Scientist: The target is the nuclease YbcO, or possibly one domain of it: MRQSKLTKAARGRECQVRIPGVCSGNPETTVLAHYRMAGTCGTGSKPHDLQGAWACSGCHDACDGRSKAVDRATARQYHAEGVMRTQALLISEGLVAA

The starting binder is a nanobody: QVQLVETGGGLVQAGGSLRLSCAASGNIFSFNWMGWYRQAPGKQRELVAAINKYGITLYADSVQGRFTISRDNAKNAVYLQMNSLTPEDTAVYFCNAMRISSGGSYEFYDYWGQGTQVTVSS

In silico complex, binder last:
Amino acid sequence: MRQSKLTKAARGRECQVRIPGVCSGNPETTVLAHYRMAGTCGTGSKPHDLQGAWACSGCHDACDGRSKAVDRATARQYHAEGVMRTQALLISEGLVAA
Amino acid sequence: QVQLVETGGGLVQAGGSLRLSCAASGNIFSFNWMGWYRQAPGKQRELVAAINKYGITLYADSVQGRFTISRDNAKNAVYLQMNSLTPEDTAVYFCNAMRISSGGSYEFYDYWGQGTQVTVSS
């Protein structure tokens, strides 16, 4: 599913996932990485963009399970915390109403 | 000064349930997120569940479907209902609150309770 304006707004933003040893910190690579909870189908269209984190390419790969530098459980925790930070920023900046 | 006080911990048999409560000083709407972390001996503290001030929730994979986080604004409290408990859920559970600073640089601050022990016997 293609993302809304929130997906585009991730470019240039500081990574909020910040996995030690994985995070490049390169804001040019930042994307919106959706946090999916295991064992559930997508809940339809709402509010899937609010369950995403600004993640640089290194952290995004880890969140998707494509990195061997970090175990999956650790990556999932950083991803969830990244969602919390990203939502707080989006709301504080007036980009979403909640 | 933020104060978070956990209650509801204890000893329970595997398969059982517990409900944790976290009472906050002040208005819980001042926090962007509130939630629960847990730490077993010799392990890193891990996120269990979180809820934002608009009711959006997040869960760790290991508790999804068994635990439910909720909030009661009238009682200024957050709850964790824990069902189908197993010995792997044994840990100290900490209430956490997080807010973004108002200082223009958007710093994140975490506040922690003292923790409540949950022990699940086999």

Where do they meet?

Colleague: Mainly along the target helix bearing M84, Q87 and A88, with Y35 and L50 nearby. The nanobody uses all three CDRs and some framework, numbered sequentially along its chain. Every structure and outcome here is computed, not measured.

Scientist: The first mutant has N to D at position 52 in CDR2 and F to L at position 108 in CDR3. What is the impact?

Colleague: Predicted binding falls sharply. Originally, binder N52 hydrogen bonds to target Q87, and binder F108 rests against target R85 and L89. The mutant has no reliable placement, so I can't describe new contacts or separate the substitutions. The starting sequence remains the working design.

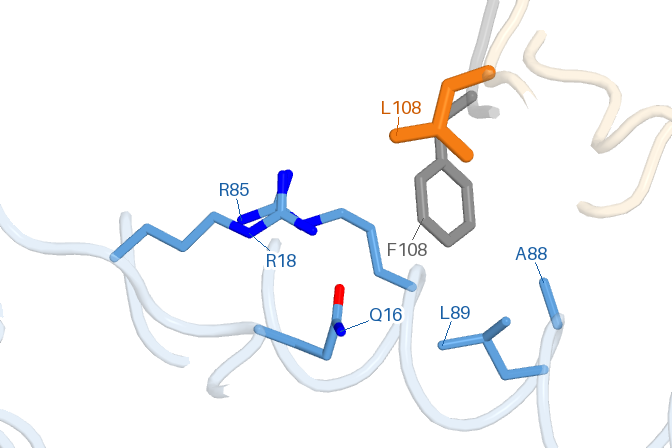
F to L at position 108, overlaid on the earlier pose, with the old side chain gray, the new orange, and target residues including R85 and L89 blue. The close-ups each come from a single predicted structure, whose polar contacts are dashed; the description keeps to bonds found in a majority of the models.

Scientist: How would W to R at position 33, in CDR1, change the interaction?

Colleague: It would greatly weaken it, by prediction. The tryptophan lies against target M84 and Q87 and hydrogen bonds to the M84 backbone. With arginine, no dependable pose emerges, perhaps because a charge is costly to bury beside methionine. W33 stays.

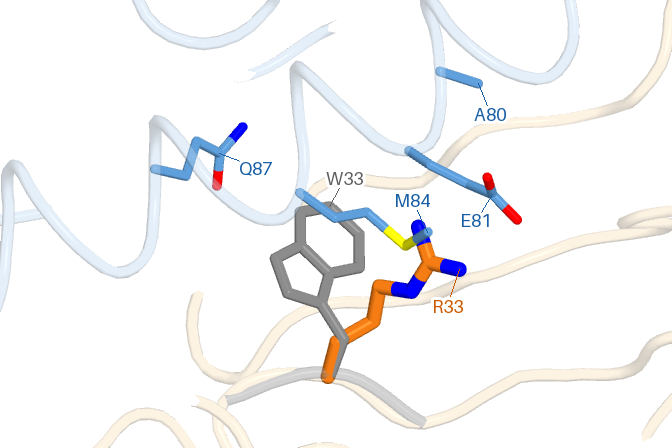
W to R at position 33, overlaid on the earlier pose near target M84 and Q87.

Scientist: Does N to S at position 52 leave binding unchanged?

Colleague: No, predicted binding goes up. Serine keeps the hydrogen bond to target Q87, while binder I56 now touches target Q51 and the backbone of binder T57 hydrogen bonds to it. The shorter side chain may let CDR2 settle closer. This becomes the working design.

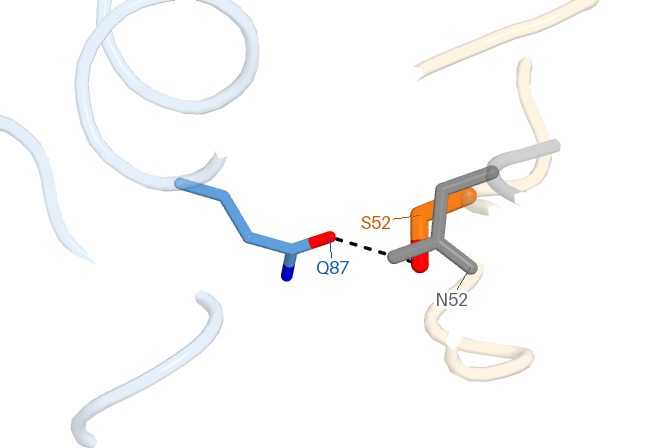
N to S at position 52, with target Q87.

Scientist: What's the likely effect of T to I at position 57 in CDR2, with Y to K at position 106 in CDR3?

Colleague: A predicted gain, so both carry forward. Position 57 trades its backbone hydrogen bond for a glancing touch on target M37 and Q51. At 106, tyrosine meets target L89, S92 and E93, whereas lysine meets only L89. These thinner contacts don't explain the gain, and neither substitution can be credited alone.

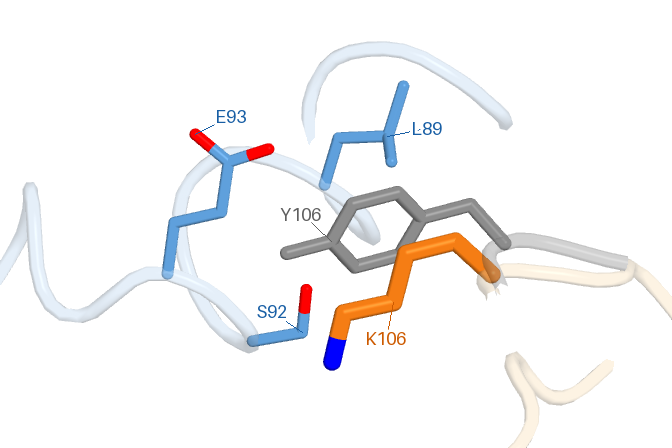
Y to K at position 106, with target L89, S92 and E93.

Scientist: Is it true that Y to L at position 54, in CDR2, binds more poorly than the working design?

Colleague: No, it is predicted to bind more strongly. Leucine keeps tyrosine's contacts with target I91 and A98 and adds Q87, while binder K106 gains a hydrogen bond to target S92. A compact, branched side chain may fit this largely nonpolar patch better than a ring. L54 joins the working design.

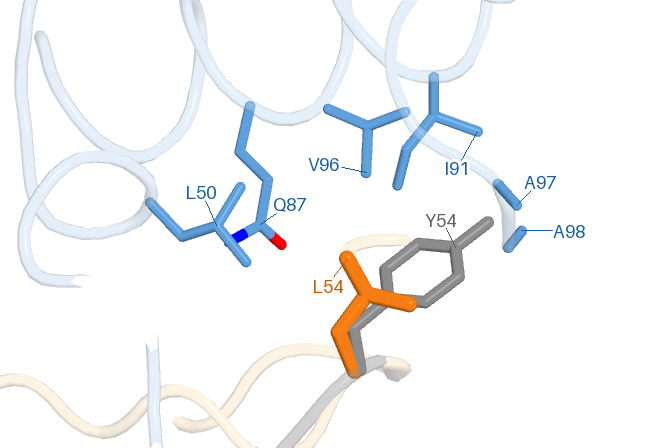
Y to L at position 54, with target Q87, I91 and A98.

Scientist: What is the impact of L to M at position 54 with I to D at position 56, both in CDR2?

Colleague: Computed binding decreases, and neither is kept. Methionine extends leucine's reach to target V96 and A97. Aspartate hydrogen bonds to target Q87 but gives up isoleucine's contact with L50 and Q51, and binder K106 loses its bond to target S92. Losing nonpolar cover over L50 could be the cost, though either substitution may be responsible.

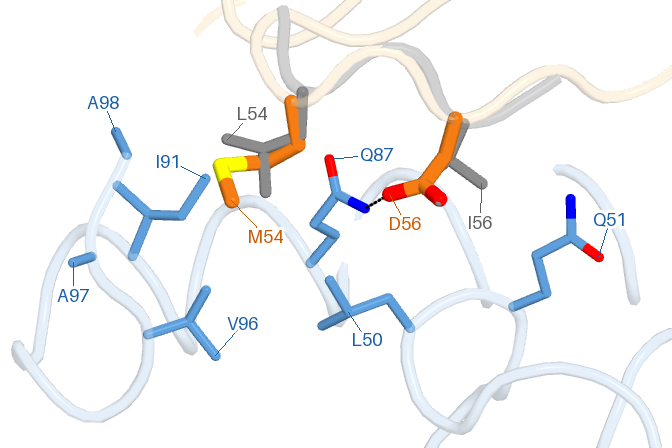
L to M at position 54 and I to D at position 56, with target L50, Q51, Q87 and I91.

Scientist: How would F to Y at position 108 change the interaction?

Colleague: It likely wouldn't, according to the prediction. The ring still lies against target R85 and L89, and tyrosine adds a hydrogen bond to the R85 backbone. That bond may merely replace one to water. F108 stays.

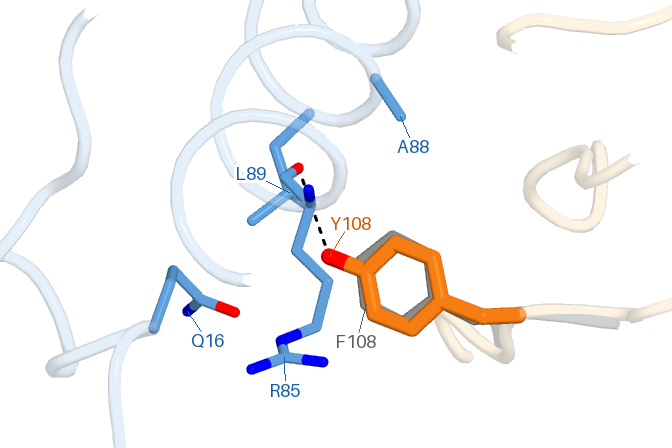
F to Y at position 108, with target R85 and L89.

Scientist: Does L to F at position 58, in CDR2, leave binding unchanged?

Colleague: No, modelled binding goes down. Leucine nestles among target Y35, A80, V83 and M84. Phenylalanine loses A80, and hydrogen bonds from binder Y59 to target Y35 and binder Q64 to target A38 disappear. Despite added CDR3 contacts, the ring seems too bulky to seat properly here. L58 stays.

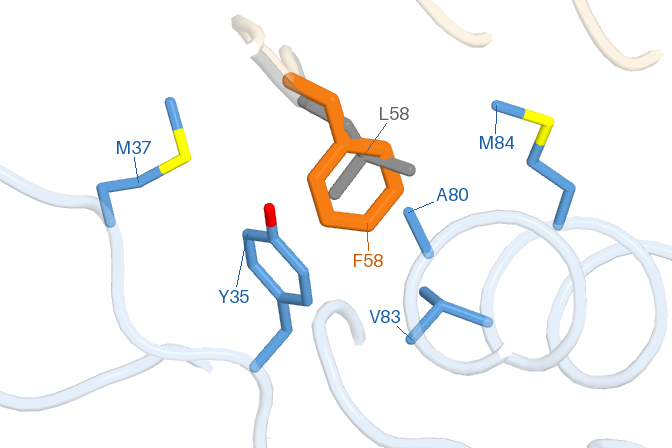
L to F at position 58, with target Y35, A80, V83 and M84.

Scientist: What's the likely effect of W to Y at position 33 with L to Y at position 54?

Colleague: A predicted loss, so both are dropped. Binder Y33 hydrogen bonds to target Q87 instead of the M84 backbone and no longer reaches V83, as tryptophan does in the working design. Binder Y54 loses contact with target Q87. Restoring that tyrosine undoes an earlier gain, so position 33 need not be to blame.

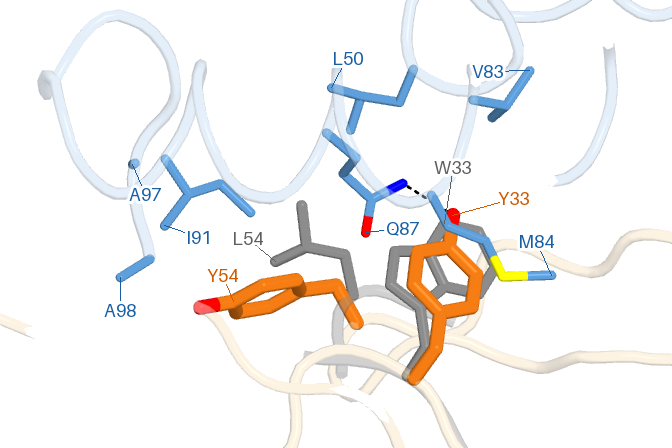
W to Y at position 33 and L to Y at position 54, with target M84, Q87 and I91.

Scientist: Would I be right to expect poorer binding from I to Y at position 56?

Colleague: No, predicted binding is comparable. Tyrosine keeps isoleucine's contacts with target L50 and Q51 and adds H48, while binder L54 slips off target Q87. There seems to be room for a ring, but no net benefit. I56 stays.

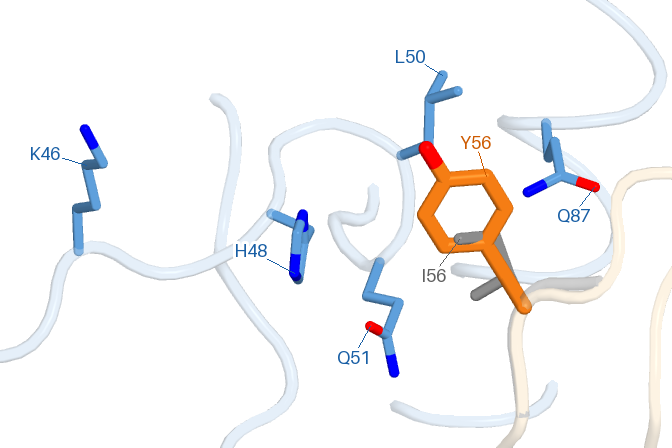
I to Y at position 56, with target H48, L50 and Q51.

Scientist: What is the impact of L to F at position 54 with L to D at position 58?

Colleague: Predicted binding drops steeply, with no trustworthy pose to show new contacts. The working design keeps both leucines, L54 against target I91 and L58 against target V83 and M84. I suspect the charge placed in that nonpolar hollow at 58, but this pair doesn't isolate it.

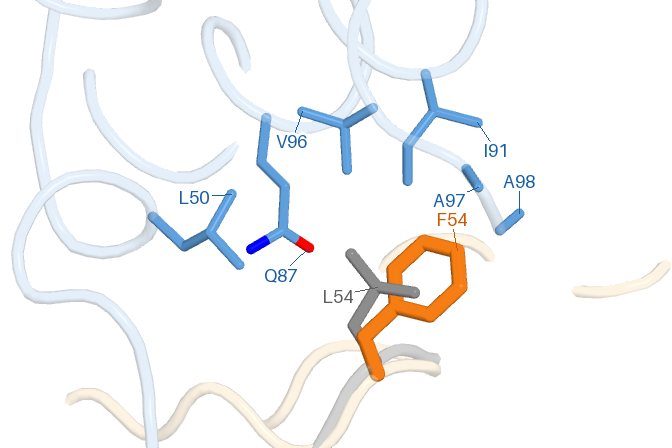
L to F at position 54, overlaid on the earlier pose near target Q87, I91 and A98.

Scientist: How would I to F at position 56 change the interaction?

Colleague: Hardly at all, by prediction. Like tyrosine, phenylalanine adds target H48 to L50 and Q51, while binder L54 loses target Q87. The tyrosine hydroxyl therefore appears unimportant. Isoleucine remains.

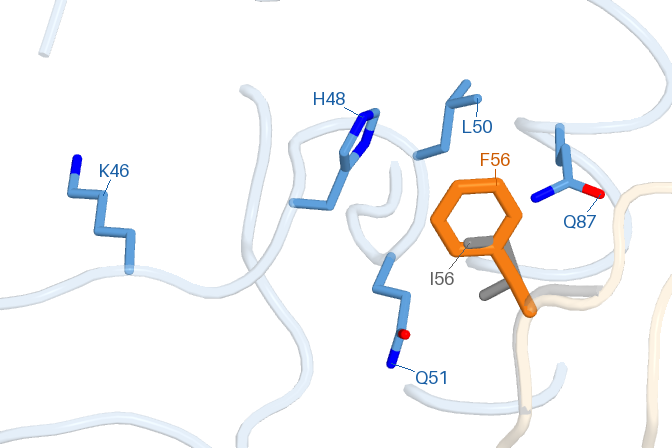
I to F at position 56, with target H48, L50 and Q51.

Scientist: Does W to A at position 33 leave binding unchanged?

Colleague: Yes, about unchanged in the prediction. Alanine touches only target M84, losing V83, Q87 and the backbone hydrogen bond. However, binder S52 now meets target M84, and binder I56 meets target Q87, so neighbours may compensate. This suggests arginine's problem is what it introduces, more than the missing ring. W33 is retained.

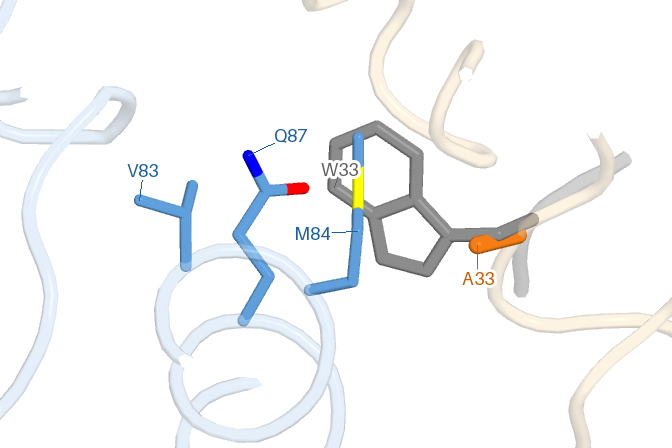
W to A at position 33, with target V83, M84 and Q87.

Scientist: What's the likely effect of L to Q at position 58?

Colleague: A large predicted loss. Glutamine holds no lasting contact with the target, the nanobody shifts position, and binder Y59 leaves target Y35 and M37. Since glutamine is near leucine in size, polarity is the likely problem against target A80, V83 and M84. L58 stays.

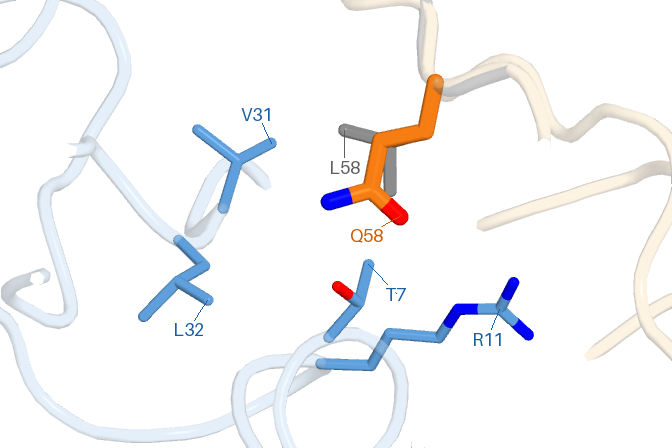
L to Q at position 58, with the old binder overlaid on the new pose and target T7, R11, V31 and L32 drawn.

Scientist: Is it true that F to Q at position 108 binds more poorly than the working design?

Colleague: No, computed binding is similar. Glutamine keeps target R85 but lets go of L89, which binder I100 and K106 still cover. An aromatic ring seems optional here, though F108 remains.

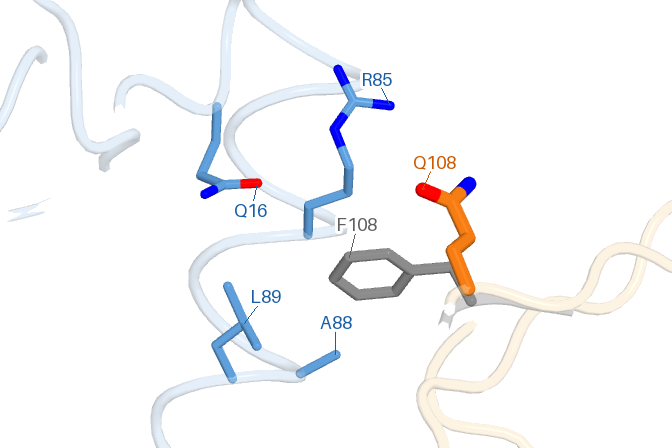
F to Q at position 108, with target R85 and L89.

Scientist: What is the impact of L to R at position 58 with Y to W at position 59, also in CDR2?

Colleague: Predicted binding decreases greatly, and both are discarded. In the working design, L58 fills its hollow while Y59 touches target M37 and hydrogen bonds through its backbone to target Y35. The mutant has no credible pose. A long, charged residue at 58 plausibly fits badly, but tryptophan may contribute.

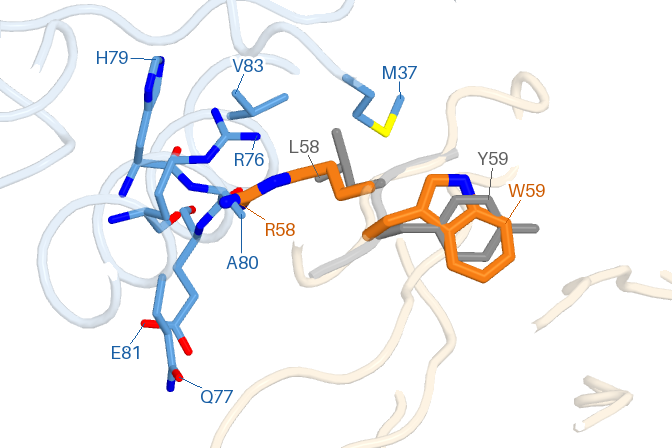
L to R at position 58 and Y to W at position 59, overlaid on the earlier pose near target M37, A80 and V83.

Scientist: How would L to F at position 54 with I to Q at position 56 change the interaction?

Colleague: It is predicted to weaken it, so neither is kept. Phenylalanine retains target I91 and A98 but loses Q87. Glutamine retains target L50, loses Q51 and hydrogen bonds to Q87. Binder Q64 and K106 also lose hydrogen bonds. Either the ring or the added polarity could be responsible.

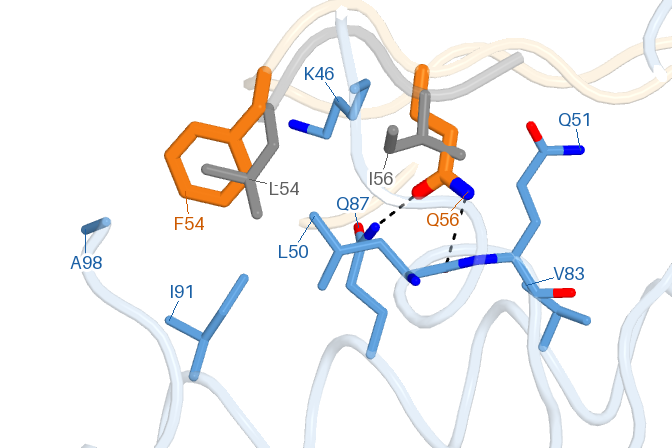
L to F at position 54 and I to Q at position 56, with target L50, Q51, Q87 and I91.

Scientist: Which design is best overall?

Colleague: The one carrying S52, L54, I57 and K106, which has a confidently modelled interface and is predicted to bind far better than the start: QVQLVETGGGLVQAGGSLRLSCAASGNIFSFNWMGWYRQAPGKQRELVAAISKLGIILYADSVQGRFTISRDNAKNAVYLQMNSLTPEDTAVYFCNAMRISSGGSKEFYDYWGQGTQVTVSS

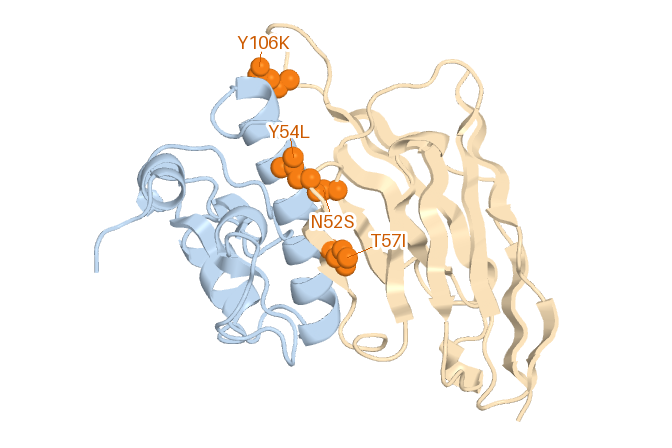
The final complex, with the target pale blue, the binder pale orange, and side chains differing from the start as orange spheres.

Scientist: So what does this target want from a binder?

Colleague: The predictions favor nonpolar cover around target V83 and M84, above all from leucine at binder position 58. They favor a small serine at 52 bonding to target Q87, leucine at 54 against target I91, and isoleucine or an aromatic at 56 over target L50. I57 and K106 are supported only as a pair. Binder Y37 and D61 pair with target E81 and R76, though their importance is untested.

Position 33 accepts tryptophan or alanine, and 108 accepts phenylalanine, tyrosine or glutamine. The predictions argue against arginine at 33, polar or bulky residues at 58, tyrosine at 54 and, less certainly, aspartate or glutamine at 56. An extra hydrogen bond alone is no assurance of a predicted gain.